Engineer: The target is a GAF domain-containing protein from Microcystis: MEKLTNLDRIAEEILGLIPTETVIIAEFDGDSIYYRAGAGKNSQAIVGKRGDIATSGLCTVVYRDSCPVVVGQTLGDNRIRQDIAVALGIKTALAVPIRVNNRLFGAVMLLNRLDGQELTDRDSLLVEEYLNSLFRNEG

The starting design is an 85-residue minibinder: GEPPVERRIAELKRELAELRALIRKINQAMAEAERLKAASGGGGRAYYQRVLDKLDRIRQREGSKYLDVDRKLYEAEEELARLRQ

Where do they meet?

Analyst: Mostly along the binder's second helix. Its Tyr66 lies against target Asp83, Ile84 and Ala87, hydrogen-bonding to the aspartate, while its Leu67 rests on target Ala45 and Leu88. Binder Asp56 and Asp70 form salt bridges with target Lys41 and Arg81, respectively, and binder Gln60, Arg71 and Tyr74 meet target Lys41, Lys49 and Asp52, in that order. From the first helix, Ile23 reaches target Val86 and Ala87. All the structures and binding effects we discuss come from computation, not measurement.

Engineer: True or false: the R59W+G63L variant is predicted to bind less tightly than the start, our first reference.

Analyst: True, far less tightly. Binder Arg59 and Gly63, both in the second helix, only graze the target around Ala87, yet the variant has no reliable bound arrangement. Two bulky side chains may crowd the helix away from the surface, though neither swap can be blamed alone.

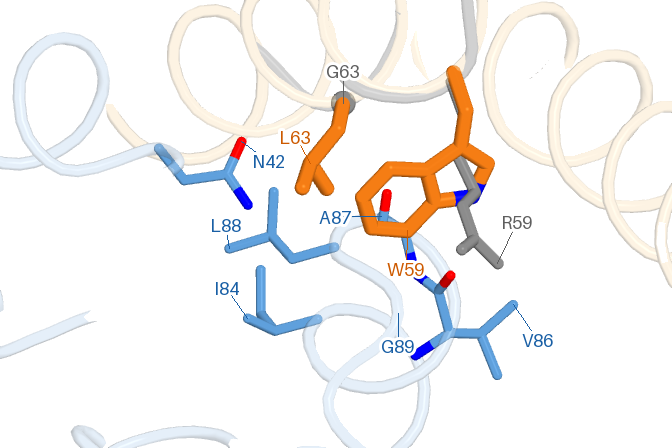
R59W+G63L laid onto the reference pose, with old side chains gray, new ones orange, and target Asn42, Ile84, Val86, Ala87, Leu88 and Gly89 blue. Throughout, dashed lines are the polar contacts of just the one model drawn; the text goes by what most predictions agree on, which may be fewer bonds.

Engineer: If we swap in D70S, does the binder hold on any differently?

Analyst: Yes, it is predicted to lose much of its hold. Binder Asp70 pairs with target Arg81 while sitting near the like-charged target Asp83. With serine, no convincing complex emerges, which suggests the salt bridge is worth more than any relief from repulsion.

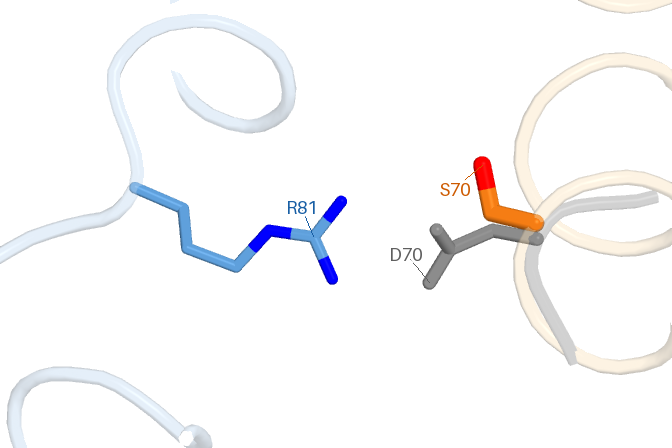
D70S overlaid on the reference pose beside target Arg81.

Engineer: How would you describe the impact of S64A on binding?

Analyst: Positive, by the prediction, so this variant becomes the reference. Serine and alanine at this second-helix position both just brush target Ala45, but binder Leu67 now also rests against target Ile46. Alanine favors helices and may help seat the nearby leucine.

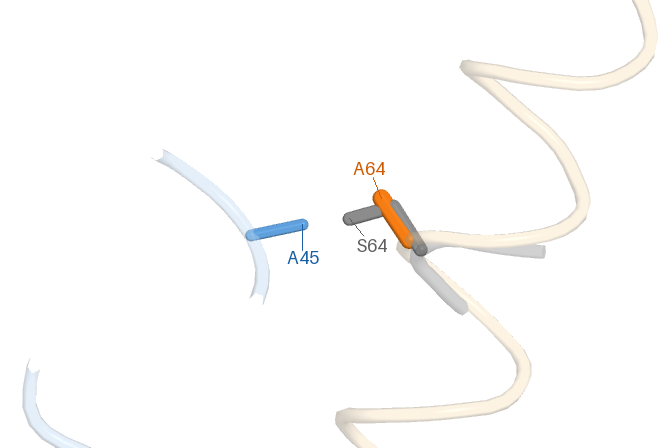
S64A next to target Ala45.

Engineer: If the R59E variant were made, would it lose grip on the target?

Analyst: Yes, its grip is expected to loosen greatly. In the reference, binder Arg59 lies against target Gly89, close to the positive target Lys41. Glutamate looks like a better charge match, yet the variant cannot be placed with confidence. Arginine's long reach may matter more than that repulsion.

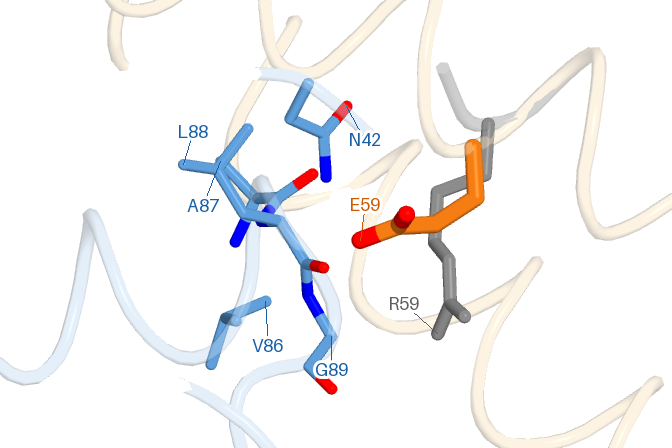
R59E on the reference pose, with target Asn42 and Val86 through Gly89.

Engineer: True or false: L67K weakens predicted binding relative to the reference.

Analyst: True, and by a lot. Binder Leu67 nestles among target Ala45, Ile46, Lys49 and Leu88, and the lysine variant finds no dependable pose. It probably costs too much to put a charge into this largely hydrophobic patch, beside another lysine.

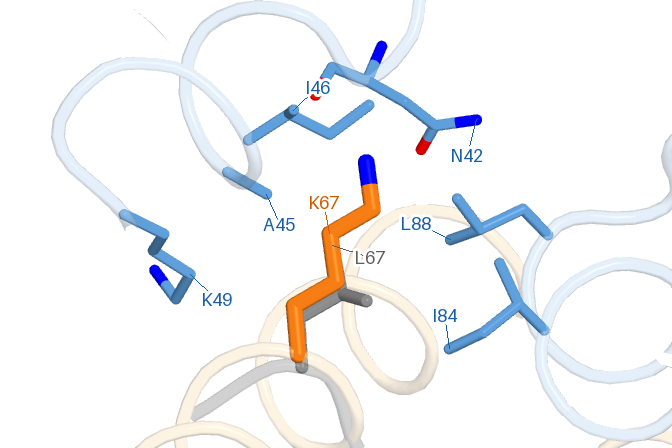
L67K on the reference pose, among target Asn42, Ala45, Ile46, Lys49, Ile84 and Leu88.

Engineer: With R59N swapped in, does the binder's hold change?

Analyst: Yes, the modelled hold is far weaker, and the binder's placement becomes uncertain. Asparagine removes the like charge near target Lys41, but it is probably too short to replace arginine against target Gly89, and it suits a helix less well.

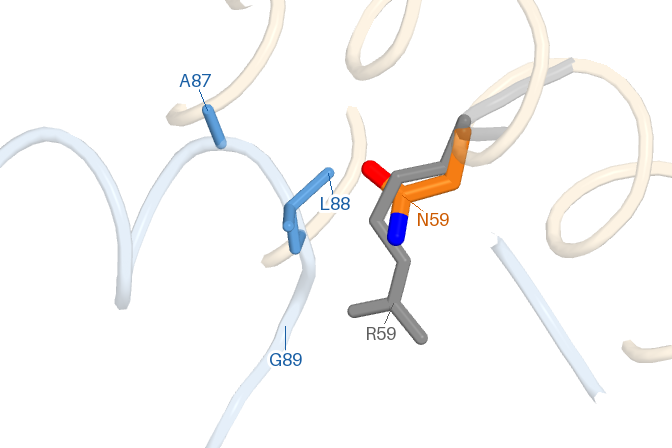
R59N overlaid on the reference pose near target Ala87, Leu88 and Gly89.

Engineer: What impact does L67S have on binding?

Analyst: Strongly negative, as computed. No trustworthy pose remains. Small, polar serine presumably cannot cover target Ala45, Ile46 and Leu88 as leucine does. Together with the lysine result, this points to a need for hydrophobic bulk at binder position 67.

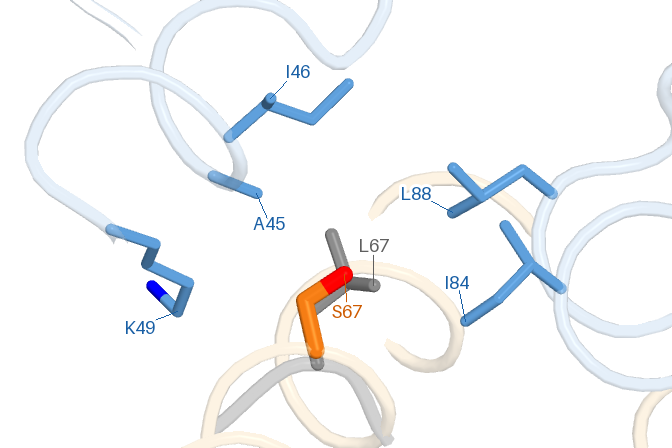
L67S on the reference pose, with target Ala45, Ile46, Lys49, Ile84 and Leu88.

Engineer: Would a Q60D variant lose grip?

Analyst: Yes, its predicted grip loosens sharply. Binder Gln60 leans on target Lys41, and aspartate turns that contact into a salt bridge, but binder Arg59 loses its contact with target Gly89. The new charge pair may not repay the lost packing and the cost of stripping water from aspartate.

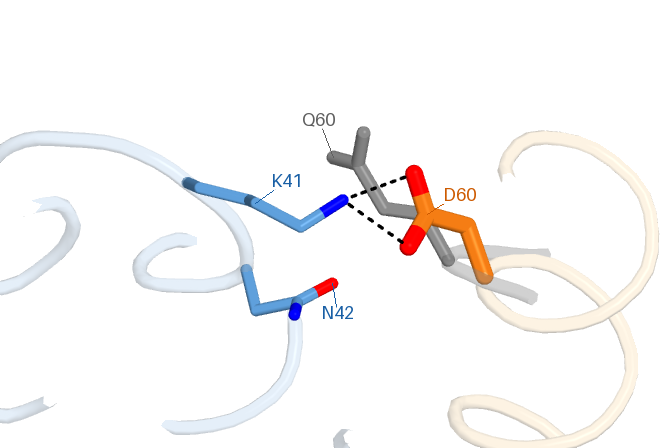
Q60D beside target Lys41 and Asn42.

Engineer: True or false: D68Q is expected to bind less tightly than the reference.

Analyst: True, much less tightly. Binder Asp68 only skims target Lys49. Glutamine makes no lasting target contact, and the binder adopts a different pose. The negative charge may help orient the second helix, but so light a contact does not fully explain the loss.

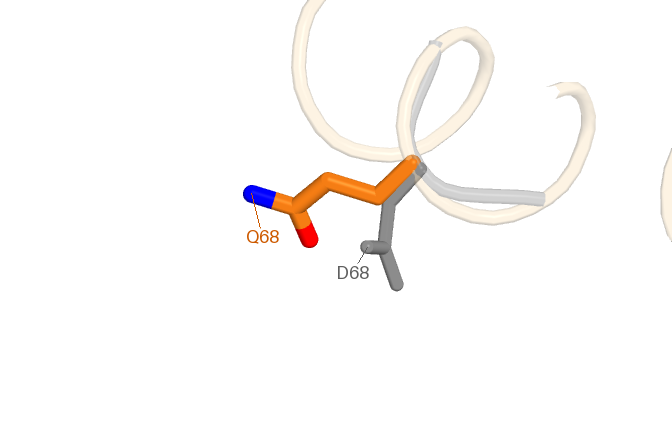
D68Q with the old binder laid onto the new pose and no target residue near enough to draw.

Engineer: If we swap in R59L, does the binder hold the target any differently?

Analyst: Yes, it is predicted to hold far more weakly, with no well-defined complex. Leucine is comfortable in a helix, so helix preference alone cannot explain the losses at binder position 59. Arginine's combination of length and charge seems to suit the spot by target Gly89.

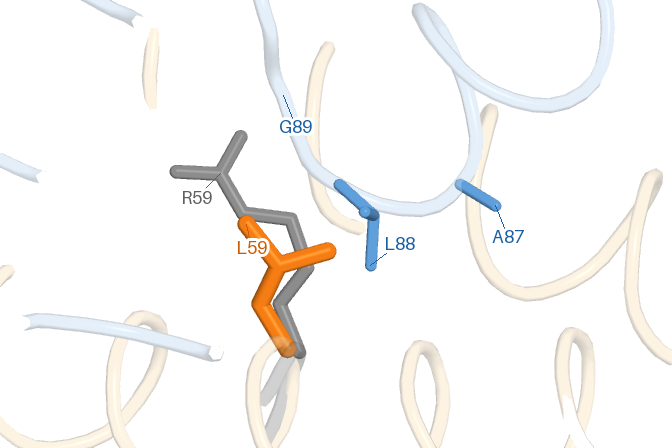
R59L laid onto the reference pose by target Ala87, Leu88 and Gly89.

Engineer: How would you describe the impact of I58E+E78R?

Analyst: Positive for predicted binding, and both swaps join S64A in the reference. Both lie in the second helix. Position 58 has no stable target contact before or after, whereas position 78 goes from having none to forming a salt bridge with Asp31, in a target loop. That pairing is a plausible cause, but the swaps come together, so neither gets sole credit.

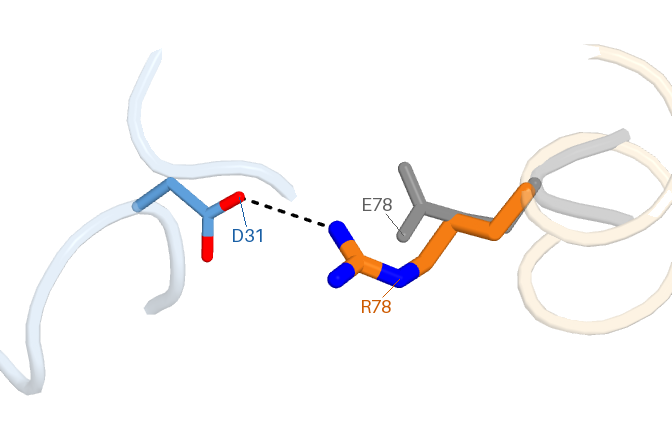
E78R with target Asp31.

Engineer: If the R71N variant were made, would its grip loosen?

Analyst: No, it is expected to tighten, and the reference now includes R71N. Binder Arg71 presses against target Lys49, positive against positive. Asparagine keeps that contact without the charge and hydrogen-bonds to the backbone of target Arg50, while binder Asp68 gains a salt bridge with target Lys49. Removing the arginine probably frees that lysine to pair up.

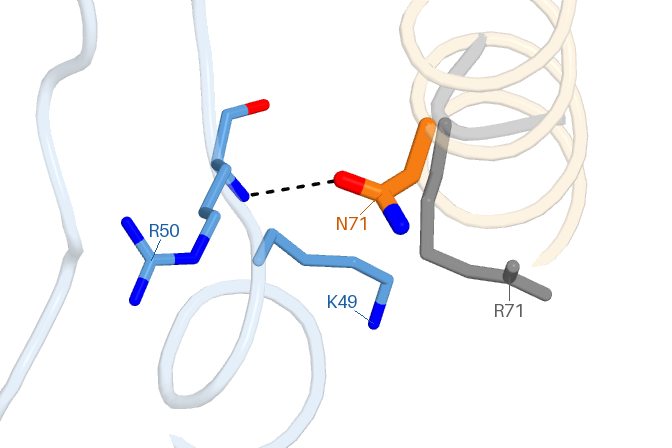
R71N alongside target Lys49 and Arg50.

Engineer: True or false: L22I lowers the predicted affinity.

Analyst: False; it is roughly equal, and the reference keeps Leu22. Neither side chain at this first-helix position steadily engages the target, and exchanging similar hydrophobic residues probably disturbs little.

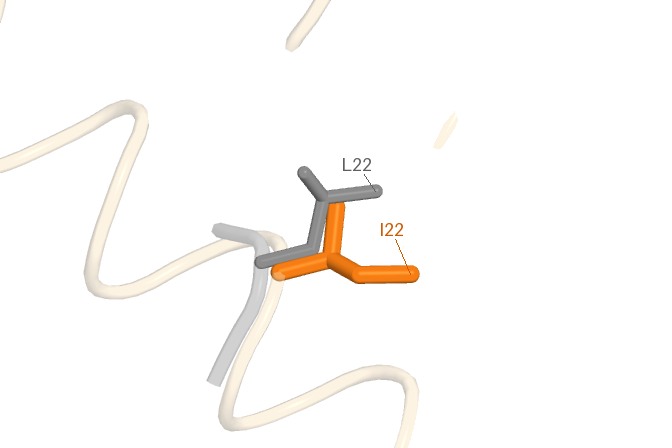
L22I, with no target residue close enough to show.

Engineer: Does swapping in P4A change the binder's hold?

Analyst: Not really; the computed hold is about the same, so Pro4 stays. It sits in a binder loop, where neither proline nor alanine keeps contact with the target.

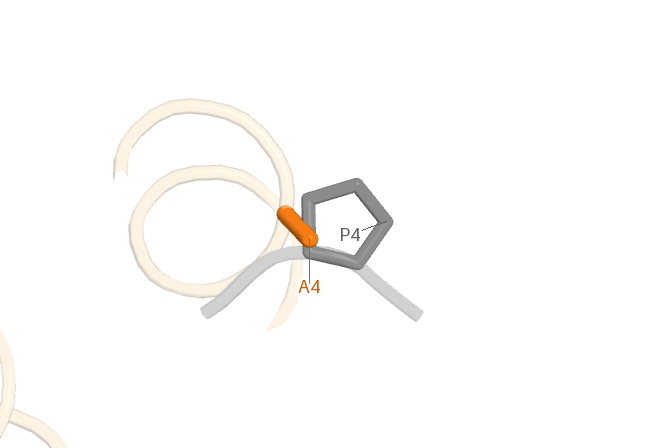
P4A, with no target residue within drawing range.

Engineer: What is the impact of D68W+Y74R on binding?

Analyst: Heavily negative in the prediction. Tryptophan gives up binder Asp68's salt bridge and merely grazes target Lys49. Binder Tyr74 lies across target Arg50, Gly51 and Asp52, whereas arginine there forms a salt bridge with that aspartate and hydrogen-bonds to the side chain and backbone of target Thr55. It also approaches the positive target Arg81. Elsewhere, binder Leu67 picks up target Ile84, and binder Arg78 comes against the like-charged target Arg50. Lost interactions and new repulsion may outweigh the gains, but each swap's share is unknown.

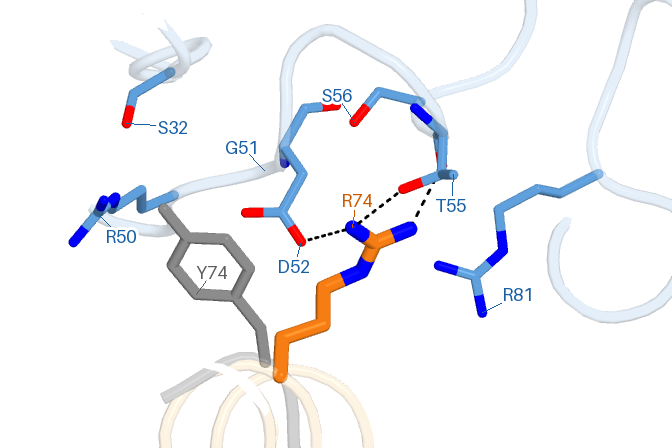
Y74R amid target Ser32, Arg50, Gly51, Asp52, Thr55, Ser56 and Arg81.

Engineer: Would the R24A+Y66F variant lose grip?

Analyst: No, its modelled grip stays about the same, and the reference is unchanged. In the first helix, binder position 24 brushes target Val86 as either arginine or alanine. Binder Phe66 loses tyrosine's hydrogen bond to target Asp83 but still covers target Asp83, Ile84 and Ala87. The ring seems to matter more than the hydroxyl, although the paired swaps could mask each other.

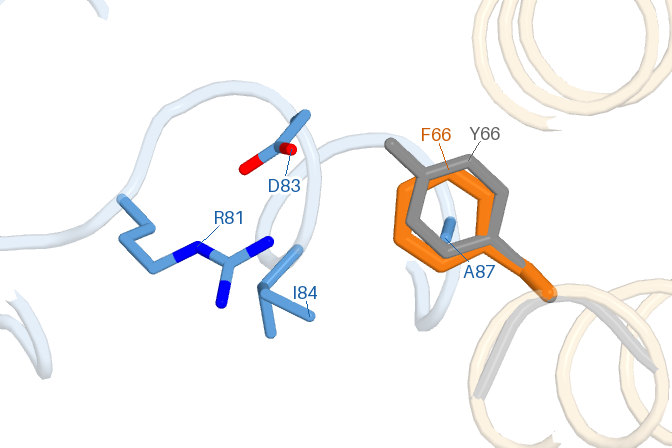
Y66F with target Arg81, Asp83, Ile84 and Ala87.

Engineer: Which design comes out best overall?

Analyst: The one carrying I58E+S64A+R71N+E78R, which has a confidently modelled interface and is predicted to bind far better than the start: GEPPVERRIAELKRELAELRALIRKINQAMAEAERLKAASGGGGRAYYQRVLDKLDRERQREGAKYLDVDNKLYEAERELARLRQ

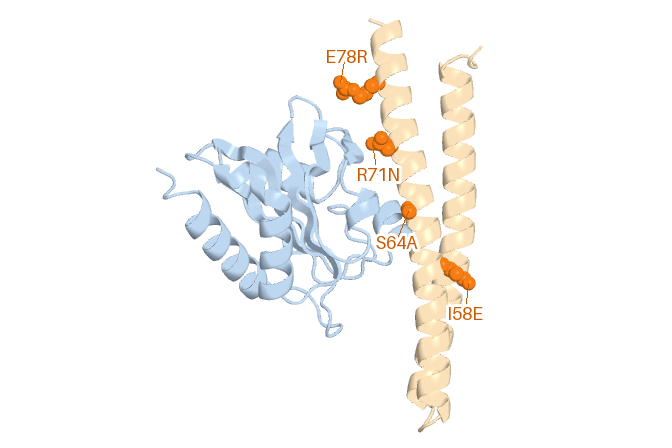
The whole final complex, with the target pale blue, the binder pale orange and side chains that differ from the start as orange spheres.

Engineer: So what does this target want from a binder?

Analyst: The predictions favor a helix with a hydrophobic center and well-matched polar residues around it. At the center, binder Leu67 covers target Ala45, Ile46 and Leu88, and an aromatic ring at binder position 66 lies over target Ile84 and Ala87. Nearby in the binder, alanine is preferred to serine at 64, glutamine to aspartate at 60, and arginine to glutamate, asparagine or leucine at 59.

Around that center, they favor binder aspartates at 70 and 68, facing target Arg81 and Lys49, and a neutral asparagine at 71 that reaches the target backbone. The best design also pairs its Asp56 with target Lys41, its Arg78 with target Asp31, and its Tyr74 with the target strand around Gly51, though no variant isolates those contributions.

They argue against lysine or serine in place of the central leucine, a positive charge beside target Lys49, and added bulk at binder positions 59 and 63 together. They also disfavor trading existing packing for a new salt bridge, since the variants that do so at binder positions 60 and 74 both fare far worse.